The target is a GNAT family N-acetyltransferase from Shewanella.

Target sequence: MYSIEIKAITTLTPELAIQLIELSKQIPELDRPLTPDTLTTRLSGKTCLILLAYVEGELAGFKLGYEQEKGIFYSWLGGVATDFRRLGLAQSLLEYQEKWASLQGYNHIQVKTMNRFPAMLNLLIRNQYLITELNADPQSLINHKLHLSKSIVAA

Starting minibinder: MEETKKYTIYAYTKGGRLIMVIRIDLFNGDVEFAKKQARRFLRRYKRPDKFYILEDGNLVAEV

The two are predicted to dock like this:
């Protein structure tokens, strides 16, 4: 029997920050250290959403976002630990974020990724995100940064 | 301001064995969203025969 839990939290606490930092070490695509200061700077004092996915009681994935400006929700950071991949967690966290942002009245979700992360890019493209900008890296194609957006206005 | 509904999904095999429990908290309640999430997780693991969806402890759907 497998247990899966998805939790949505709208306030950063010190305990939550510690959990996110420890999980981030299990996600090789996060190539810069996540720190309490970074989390606080991005998430405190704004409307934000902190999504957590647990498998068998162990924190397995997360997705973080915050209001960039009126009507625009920015999907800042997320990932699934290597040992918990292929369970559909990334897709479920993305769908939850979109549903939540739509209910909050946002018109768009914006997100950034790089060519070197093809699984994230595939996830975004198959979920109808559109590439809005490319920032080319003069030294390497895999380090090109892509900006994507999705309209989430409810019909 | 917000109303959070707690969903619990129980998934069973044809033989009646419980194979998965999924818990999702969702603002403003949406049983169809909960069903979609249940099908996603269950499709990737063991393909269940049936599942039951509870909202705040009350049975609201069978699939």
């Amino acid at each position: 029997m497998y247990s899966i839990e998805i939790k949505a939290i709208t306030t950063l606490t010190p305990e939550l920050a510690i959990q996110l930092i420890e999980l981030s070490k299990q996600i090789p695509e996060l190539d810069r250290p996540l720190t309490p200061d970074t989390l606080t700077t991005r998430l405190s004092g704004k409307t934000c959403l902190i999504l957590l996915a647990y498998v068998e009681g162990e924190l397995a994935g997360f997705k973080l976002g915050y209001e960039q400006e009126k009507g625009i929700f920015y999907s800042w950071l997320g990932g699934v630990a290597t040992d918990f991949r292929r369970l559909g967690l990334a897709q479920s966290l993305l769908e939850y974020q979109e549903k939540w942002a739509s209910l909050q009245g946002y018109n768009h979700i914006q997100v950034k990724t790089m060519n070197r992360f093809p699984a994230m890019l595939n996830l975004l493209i198959r979920n109808q995100y559109l590439i809005t900008e490319l920032n080319a890296d003069p030294q390497s194609l895999i380090n090109h940064k892509l900006h994507l957006s999705k309209s989430i206005v409810a019909a | 301001m917000e109303e959070t509904k707690k969903y619990t999904i129980y998934a069973y095999t044809k033989g009646g064995r419980l194979i998965m429990v999924i818990r999702i908290d969702l603002f403003n309640g949406d049983v169809e969203f909960a069903k979609k999430q249940a099908r996603r997780f269950l499709r990737r693991y063991k393909r269940p025969d049936k599942f039951y969806i509870l909202e705040d402890g009350n049975l609201v759907a069978e699939v």

All structures and binding outcomes here are computer predictions, and none was measured.

## Trial 1: L18I and F41N

The binder's loop residue Leu18 touched the target's Met1, while Phe41, on its first helix, nestled against the target's Ile4, Ile6, Leu89 and Ser92. Changing both was predicted to impair binding, so the starting design remained the running best. The variant could not be placed reliably. A small polar asparagine probably suits that greasy patch poorly, though L18I may have contributed.

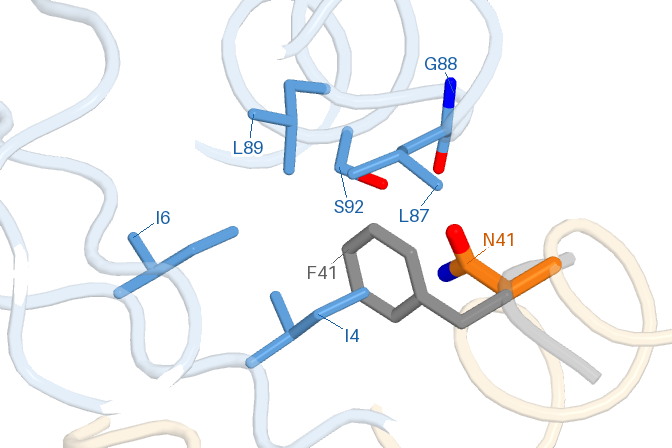
F41N beside target Ile4, Ile6, Leu89 and Ser92, with the old side chain gray, the new one orange and target residues blue. Here and below, any dashes link polar atoms that lie close in one sampled model; the discussion ignores those that don't recur across predictions.

## Trial 2: I24K and Q37S

Ile24, on the binder's second strand, lay against the target's Ile6 and Tyr96. On the helix, Gln37 hydrogen-bonded to the target's Ser92 and Glu95. The modelled interaction got weaker, and the pair was dropped. No dependable arrangement emerged. Lysine brings charge to a hydrophobic spot, and serine may be too short for glutamine's bonds.

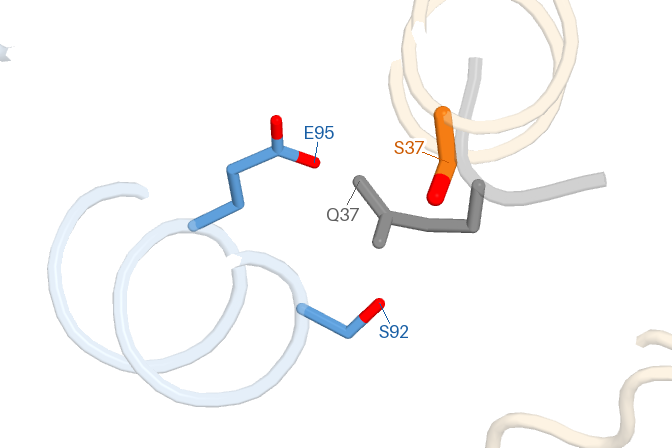
Q37S with target Ser92 and Glu95.

## Trial 3: Q37L and R40Y

This trial replaced Gln37, partner of the target's Ser92 and Glu95, along with Arg40, which touched the target's Gln91 and formed a salt bridge with Glu95. The predicted effect was negative, and neither change was kept. The binder's position became uncertain, perhaps because leucine's side chain cannot hydrogen-bond and tyrosine lacks a positive charge.

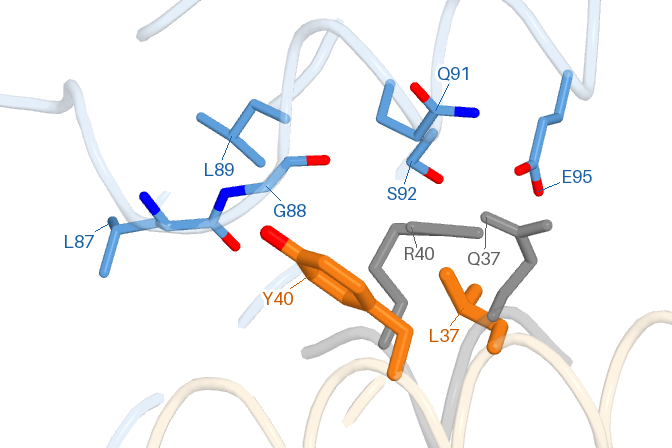
R40Y and Q37L laid onto the earlier design's pose, near target Gln91, Ser92 and Glu95.

## Trial 4: L26M and F27R

At the end of the binder's second strand, Leu26 met the target's Tyr96 and Phe27 met its Trp100. The double change was predicted to destabilize the complex and was set aside. Without a trustworthy structure, one can only suggest that two flexible side chains, one charged, fitted these aromatic partners less well.

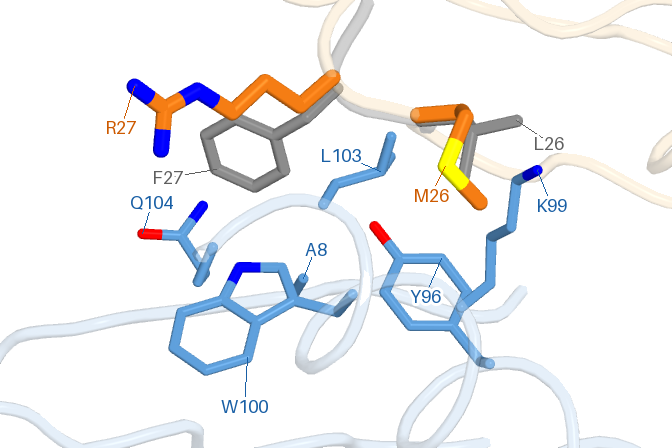
F27R and L26M near target Tyr96, Lys99 and Trp100.

## Trial 5: F33G and F41L

Both changes removed rings from the binder's helix. Phe33 had rested against the target's Glu95, Tyr96 and Lys99, and Phe41 had covered the patch around the target's Ile4 and Leu89. The variant was inferior by the score and was discarded. Its docking was unresolved. Glycine offers no side chain and tends to loosen helices, but the smaller leucine could also have mattered.

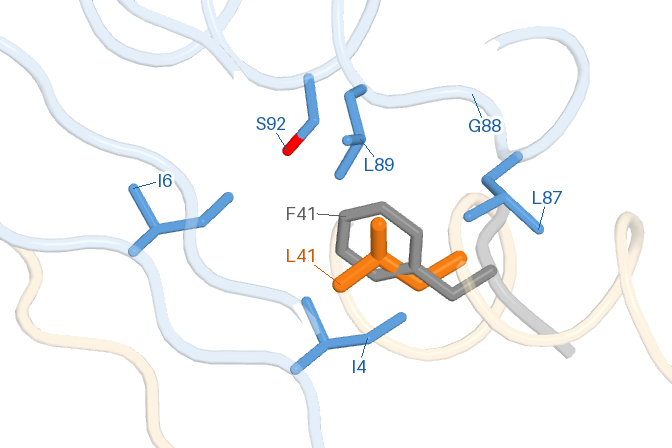
F41L laid onto the earlier design's pose, with target Ile4, Ile6, Leu89 and Ser92.

## Trial 6: R23V and Q37H

The binder's Arg23 made backbone hydrogen bonds with the target's Ile4 and Ile6 and leaned on its Glu5. It was changed together with Gln37, which bonded to the target's Ser92 and Glu95. Binding was predicted to be impaired, leaving the running best unchanged. No clear binding mode was found. Valine suits strands but gives up a positive charge beside a glutamate, and histidine may not reproduce glutamine's geometry.

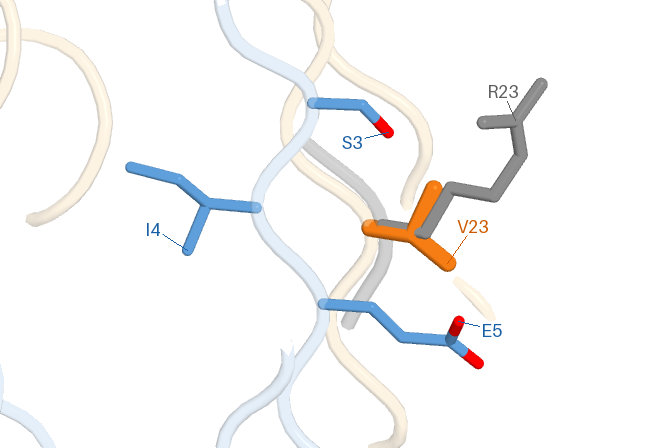
R23V with target Ser3, Ile4 and Glu5.

## Trial 7: M20Q and R23L

The binder's strand residue Met20 contacted the target's Tyr2 and Ile4, and Arg23 lay alongside the target's Glu5. With both replaced, the modelled interaction weakened, and the variant was dropped. Its placement was unreliable. Polarity may have been mismatched at both sites, with an amide facing hydrophobic neighbours and a leucine facing an acid.

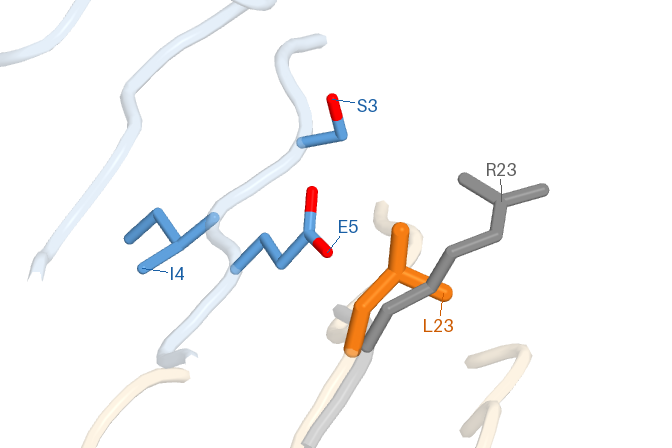
R23L with target Ser3, Ile4 and Glu5.

## Trial 8: L26I

The binder's Leu26, which rested on the target's Tyr96, became its isomer isoleucine. This was predicted to stabilize the complex greatly, and the variant became the running best.

Ile26 only grazed the target's Tyr96 and Lys99. Next door, the binder's Phe27 gained contact with the target's Ala8, while Gln37 lost its close fit against the target's Ser92. These shifts hardly explain so large a gain. Isoleucine branches close to the backbone and favors strands, so it may have steadied this segment.

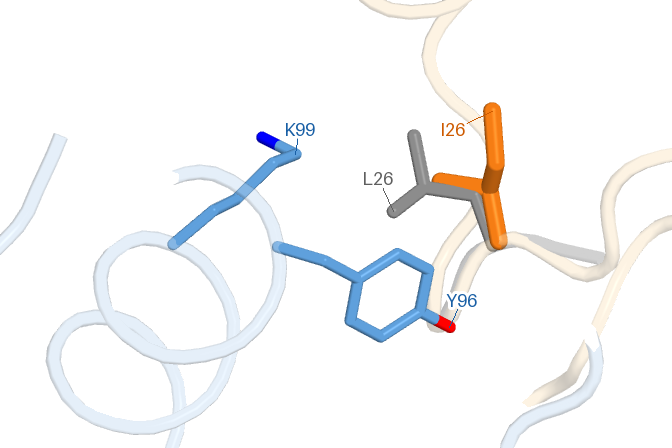
L26I with target Tyr96 and Lys99.

## Trial 9: V21I and K36L

The binder's Val21 touched the target's Met1 and paired through its backbone with the target's Tyr2 and Ile4. On the helix, Lys36 formed a salt bridge with the target's Glu95. The predicted effect was strongly negative, and both changes were rejected.

Ile21 kept valine's contacts, but Leu36 merely brushed Glu95. The binder's Arg23 gained a hydrogen bond to the target's Ser3, and Arg40 lost contact with the target's Ser92. The missing salt bridge is the likelier cause, although neither change was tested alone.

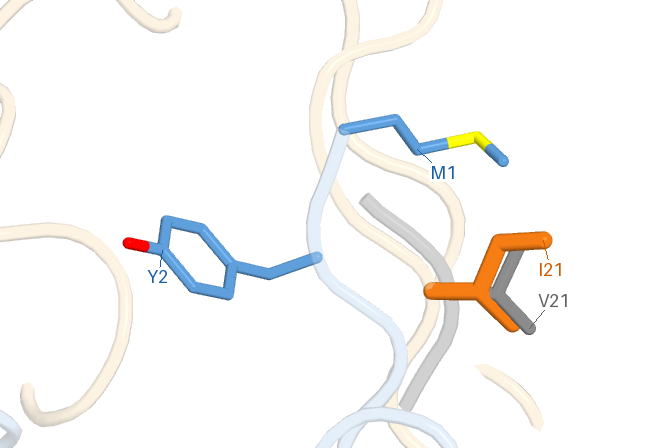
V21I with target Met1 and Tyr2.

## Trial 10: I24L and Y45F

The binder's Ile24 sat against the target's Ile6 and Tyr96, while its loop residue Tyr45 now only skimmed the target's Tyr2. Together the changes were predicted to improve binding, and both entered the running best.

Leu24 kept the same partners, and Phe45 settled against Tyr2. The binder's Asp25 gained contact with the target's Lys7 and a hydrogen bond to the backbone of its Ala8. Ile26 closed onto the target's Tyr96, though Arg40 drew away from the target's Ser92. A better-seated strand or a more hydrophobic ring at 45 could each account for the gain.

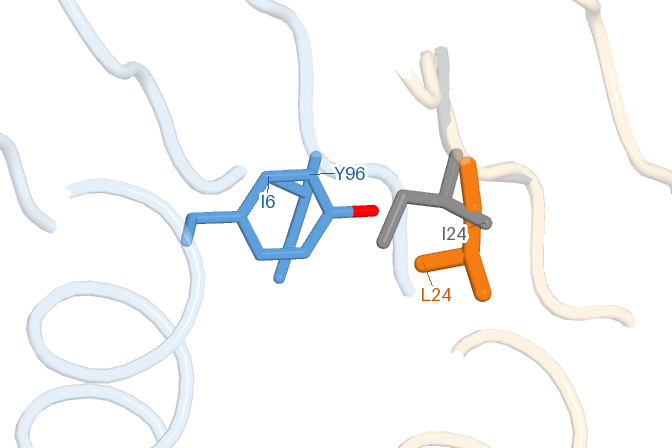
I24L with target Ile6 and Tyr96.

## Trial 11: F33I

The ring of the binder's Phe33 spanned the target's Glu95, Tyr96 and Lys99. Substituting isoleucine made the modelled interaction much weaker, so phenylalanine stayed. Ile33 reached only Lys99, and the binder's Asp30 stopped resting against that lysine. A broad, flat side chain seems to be needed across this part of the target's helix, which would also fit the earlier glycine variant.

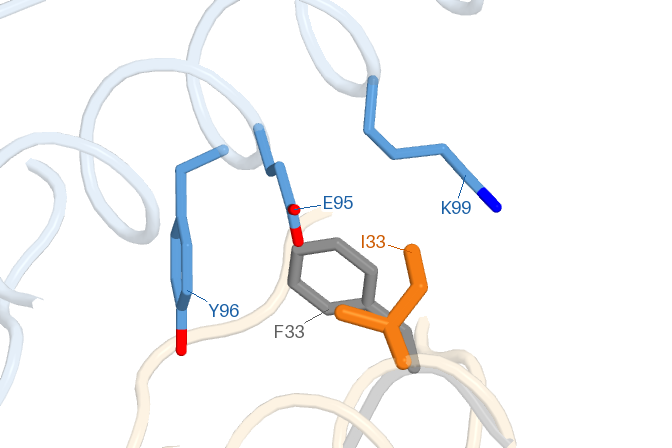
F33I with target Glu95, Tyr96 and Lys99.

## Trial 12: M20V and P48V

The binder's Met20 touched the target's Tyr2 and Ile4, whereas Pro48, in a loop, had no lasting contact with the target. The variant was superior by the score and became the running best.

Val20 touched only Tyr2, Val48 stayed clear of the interface, and the binder's Phe27 gained the target's Leu49. The contacts give no clear explanation. Valine's preference for strands may have helped at 20, or replacing proline may have eased the fold.

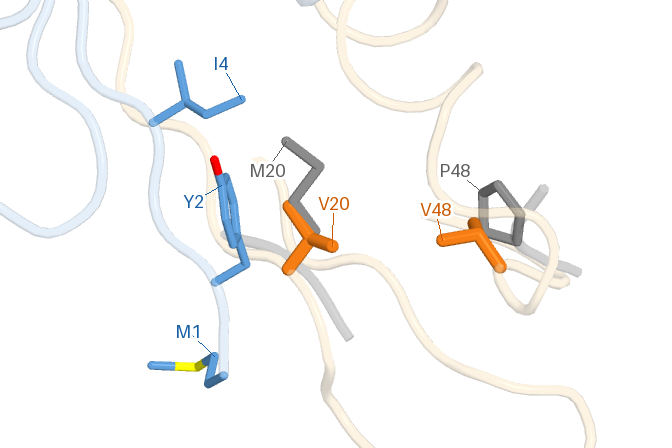
M20V and P48V, with target Met1, Tyr2 and Ile4.

## Trial 13: L24W

The binder's Leu24, by now leaning mainly on the target's Ile6, was enlarged to tryptophan. This was predicted to destabilize the complex severely and was not kept.

Trp24 still touched Ile6, and the binder's Ile22 gained contact with the target's Ile4. However, Asp25 lost its bond to the target's Ala8, and Phe27 parted from the target's Ala8 and Leu49. The bulky ring probably pushed the strand's end out of place.

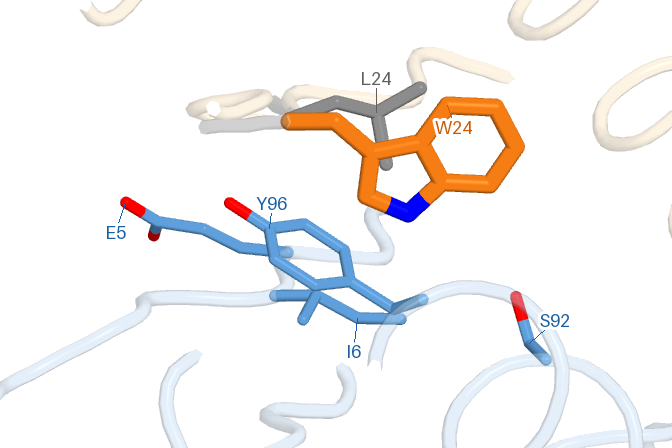
L24W with target Glu5, Ile6, Ser92 and Tyr96.

## Trial 14: F41M

The binder's Phe41, lodged against the target's Ile4, Ile6, Leu89 and Ser92, became methionine. The predicted effect was about neutral, and the running best kept phenylalanine.

Met41 retained only the isoleucines. The binder's Ile22 and Phe45 picked up the target's Ile4 and Leu87, respectively, while Gln37 lost the target's Tyr96. A long, flexible hydrophobic chain can apparently stand in for the ring, perhaps with help from its neighbours.

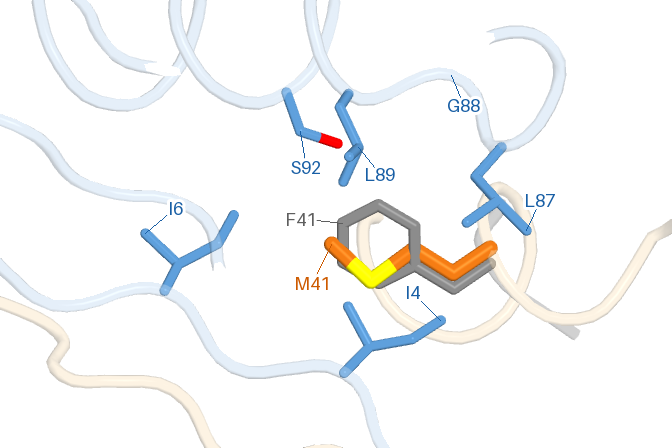
F41M with target Ile4, Ile6, Leu89 and Ser92.

## Trial 15: R23M and F27I

The binder's Arg23 ran along the target's Ile4, Glu5 and Ile6, and Phe27 fitted among the target's Ala8, Leu49 and Trp100. Replacing both was predicted to impair binding sharply, and the pair was discarded. No convincing complex was obtained. Isoleucine may be too short to fill the ring's place, and methionine removes the charge near Glu5.

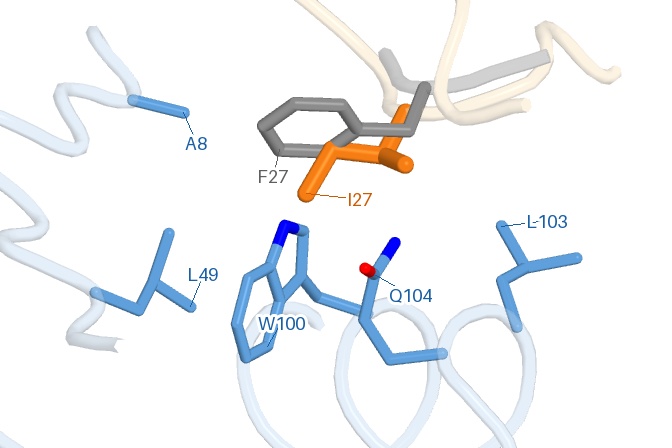
F27I laid onto the earlier design's pose, with target Ala8, Leu49 and Trp100.

## Trial 16: L18A and D30P

Both positions lay in binder loops, where Leu18 touched the target's Met1 and Asp30 formed a salt bridge with the target's Lys99. The variant was far inferior by the score and was dropped. Its position could not be pinned down. Alanine offers less hydrophobic surface, while proline removes a charge and constrains the backbone, so either could have been responsible.

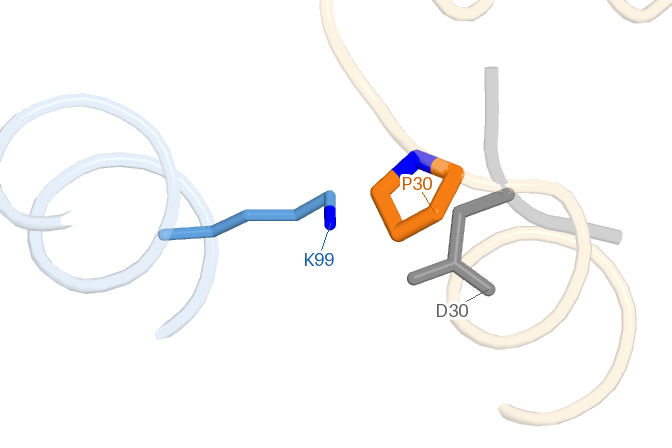
D30P laid onto the earlier design's pose, with target Lys99.

## Trial 17: V21E

The binder's Val21, beside the target's Met1 and backbone-bonded to its Tyr2 and Ile4, became glutamate. The modelled interaction was essentially unchanged, and valine was retained. Glu21 preserved all those contacts, and the binder's Arg23 gained a salt bridge with the target's Glu5. Position 21 seems to work mainly through its backbone, which adds to the suspicion that K36L caused the loss in trial 9.

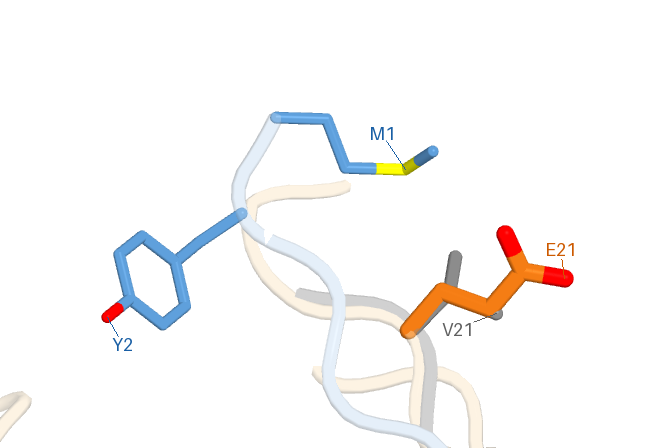
V21E with target Met1 and Tyr2.

## Trial 18: D25E and F45Y

The binder's Asp25 paired with the backbone of the target's Ile6, touched its Lys7 and hydrogen-bonded to the backbone of its Ala8. Phe45 rested on the target's Tyr2. The predicted effect of changing both was strongly negative, and the running best stood.

Tyr45 still met Tyr2, but Glu25 lost aspartate's contacts and lay near the target's Glu5, a like charge. The binder's Phe27 lost the target's Leu49, and Arg40 lost the target's Gly88 and its hydrogen bond to Ser92. The longer acid probably disturbed the strand pairing, though the restored hydroxyl at 45 may have contributed.

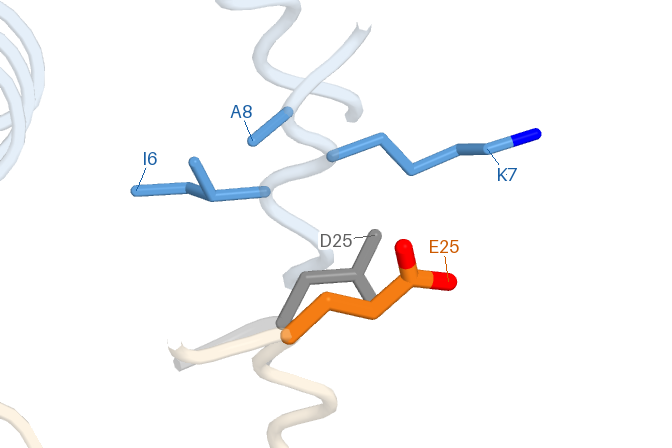
D25E with target Ile6, Lys7 and Ala8.

## The final design

The best design overall came from trial 12 and carried M20V, I24L, L26I, Y45F and P48V. It was predicted to bind far better than the start, with a confidently modelled interface.

Final sequence: MEETKKYTIYAYTKGGRLIVVIRLDIFNGDVEFAKKQARRFLRRFKRVDKFYILEDGNLVAEV

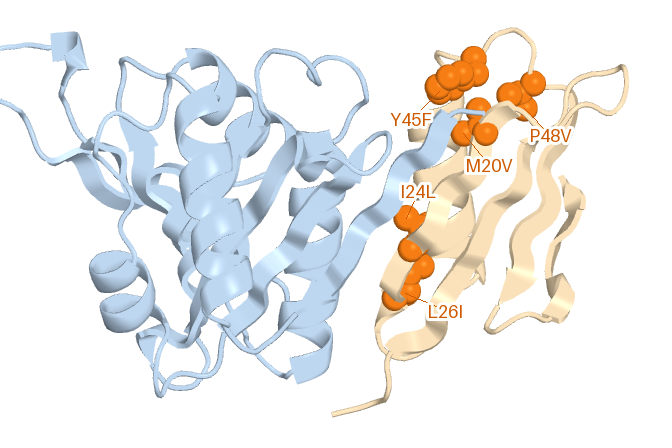
The whole final complex, with the target pale blue, the binder pale orange and side chains that differ from the start as orange spheres.

## What this target wants from a binder

The predictions favor a binder strand, here residues 19 to 25, that pairs with the target's backbone from Tyr2 to Ile6. Along it, position 21 tolerated glutamate, while 24 favored a medium-sized hydrophobic residue over tryptophan. Isoleucine at 26 gave the clearest predicted gain. The best design also had arginine at 23 by the target's Glu5, a short aspartate at 25 reaching the target's Ala8, and phenylalanine at 27 against the target's Leu49 and Trp100, though these were only changed in pairs.

Against the target's helix, the predictions favor a broad ring at binder position 33 and a large hydrophobic residue, phenylalanine or methionine, at 41. Polar partners surround them: the binder's Lys36, Gln37 and Arg40 for the target's Glu95, and Asp30 for its Lys99. Hydrophobic residues at 18, 20 and 45 cover the target's Met1 and Tyr2.

The clearest things to avoid are extra bulk at 24 and loss of the ring at 33. Paired changes also argue, less firmly, against stripping away those polar partners, putting polar side chains on the hydrophobic patches, or bringing an acid at 25 close to the target's Glu5.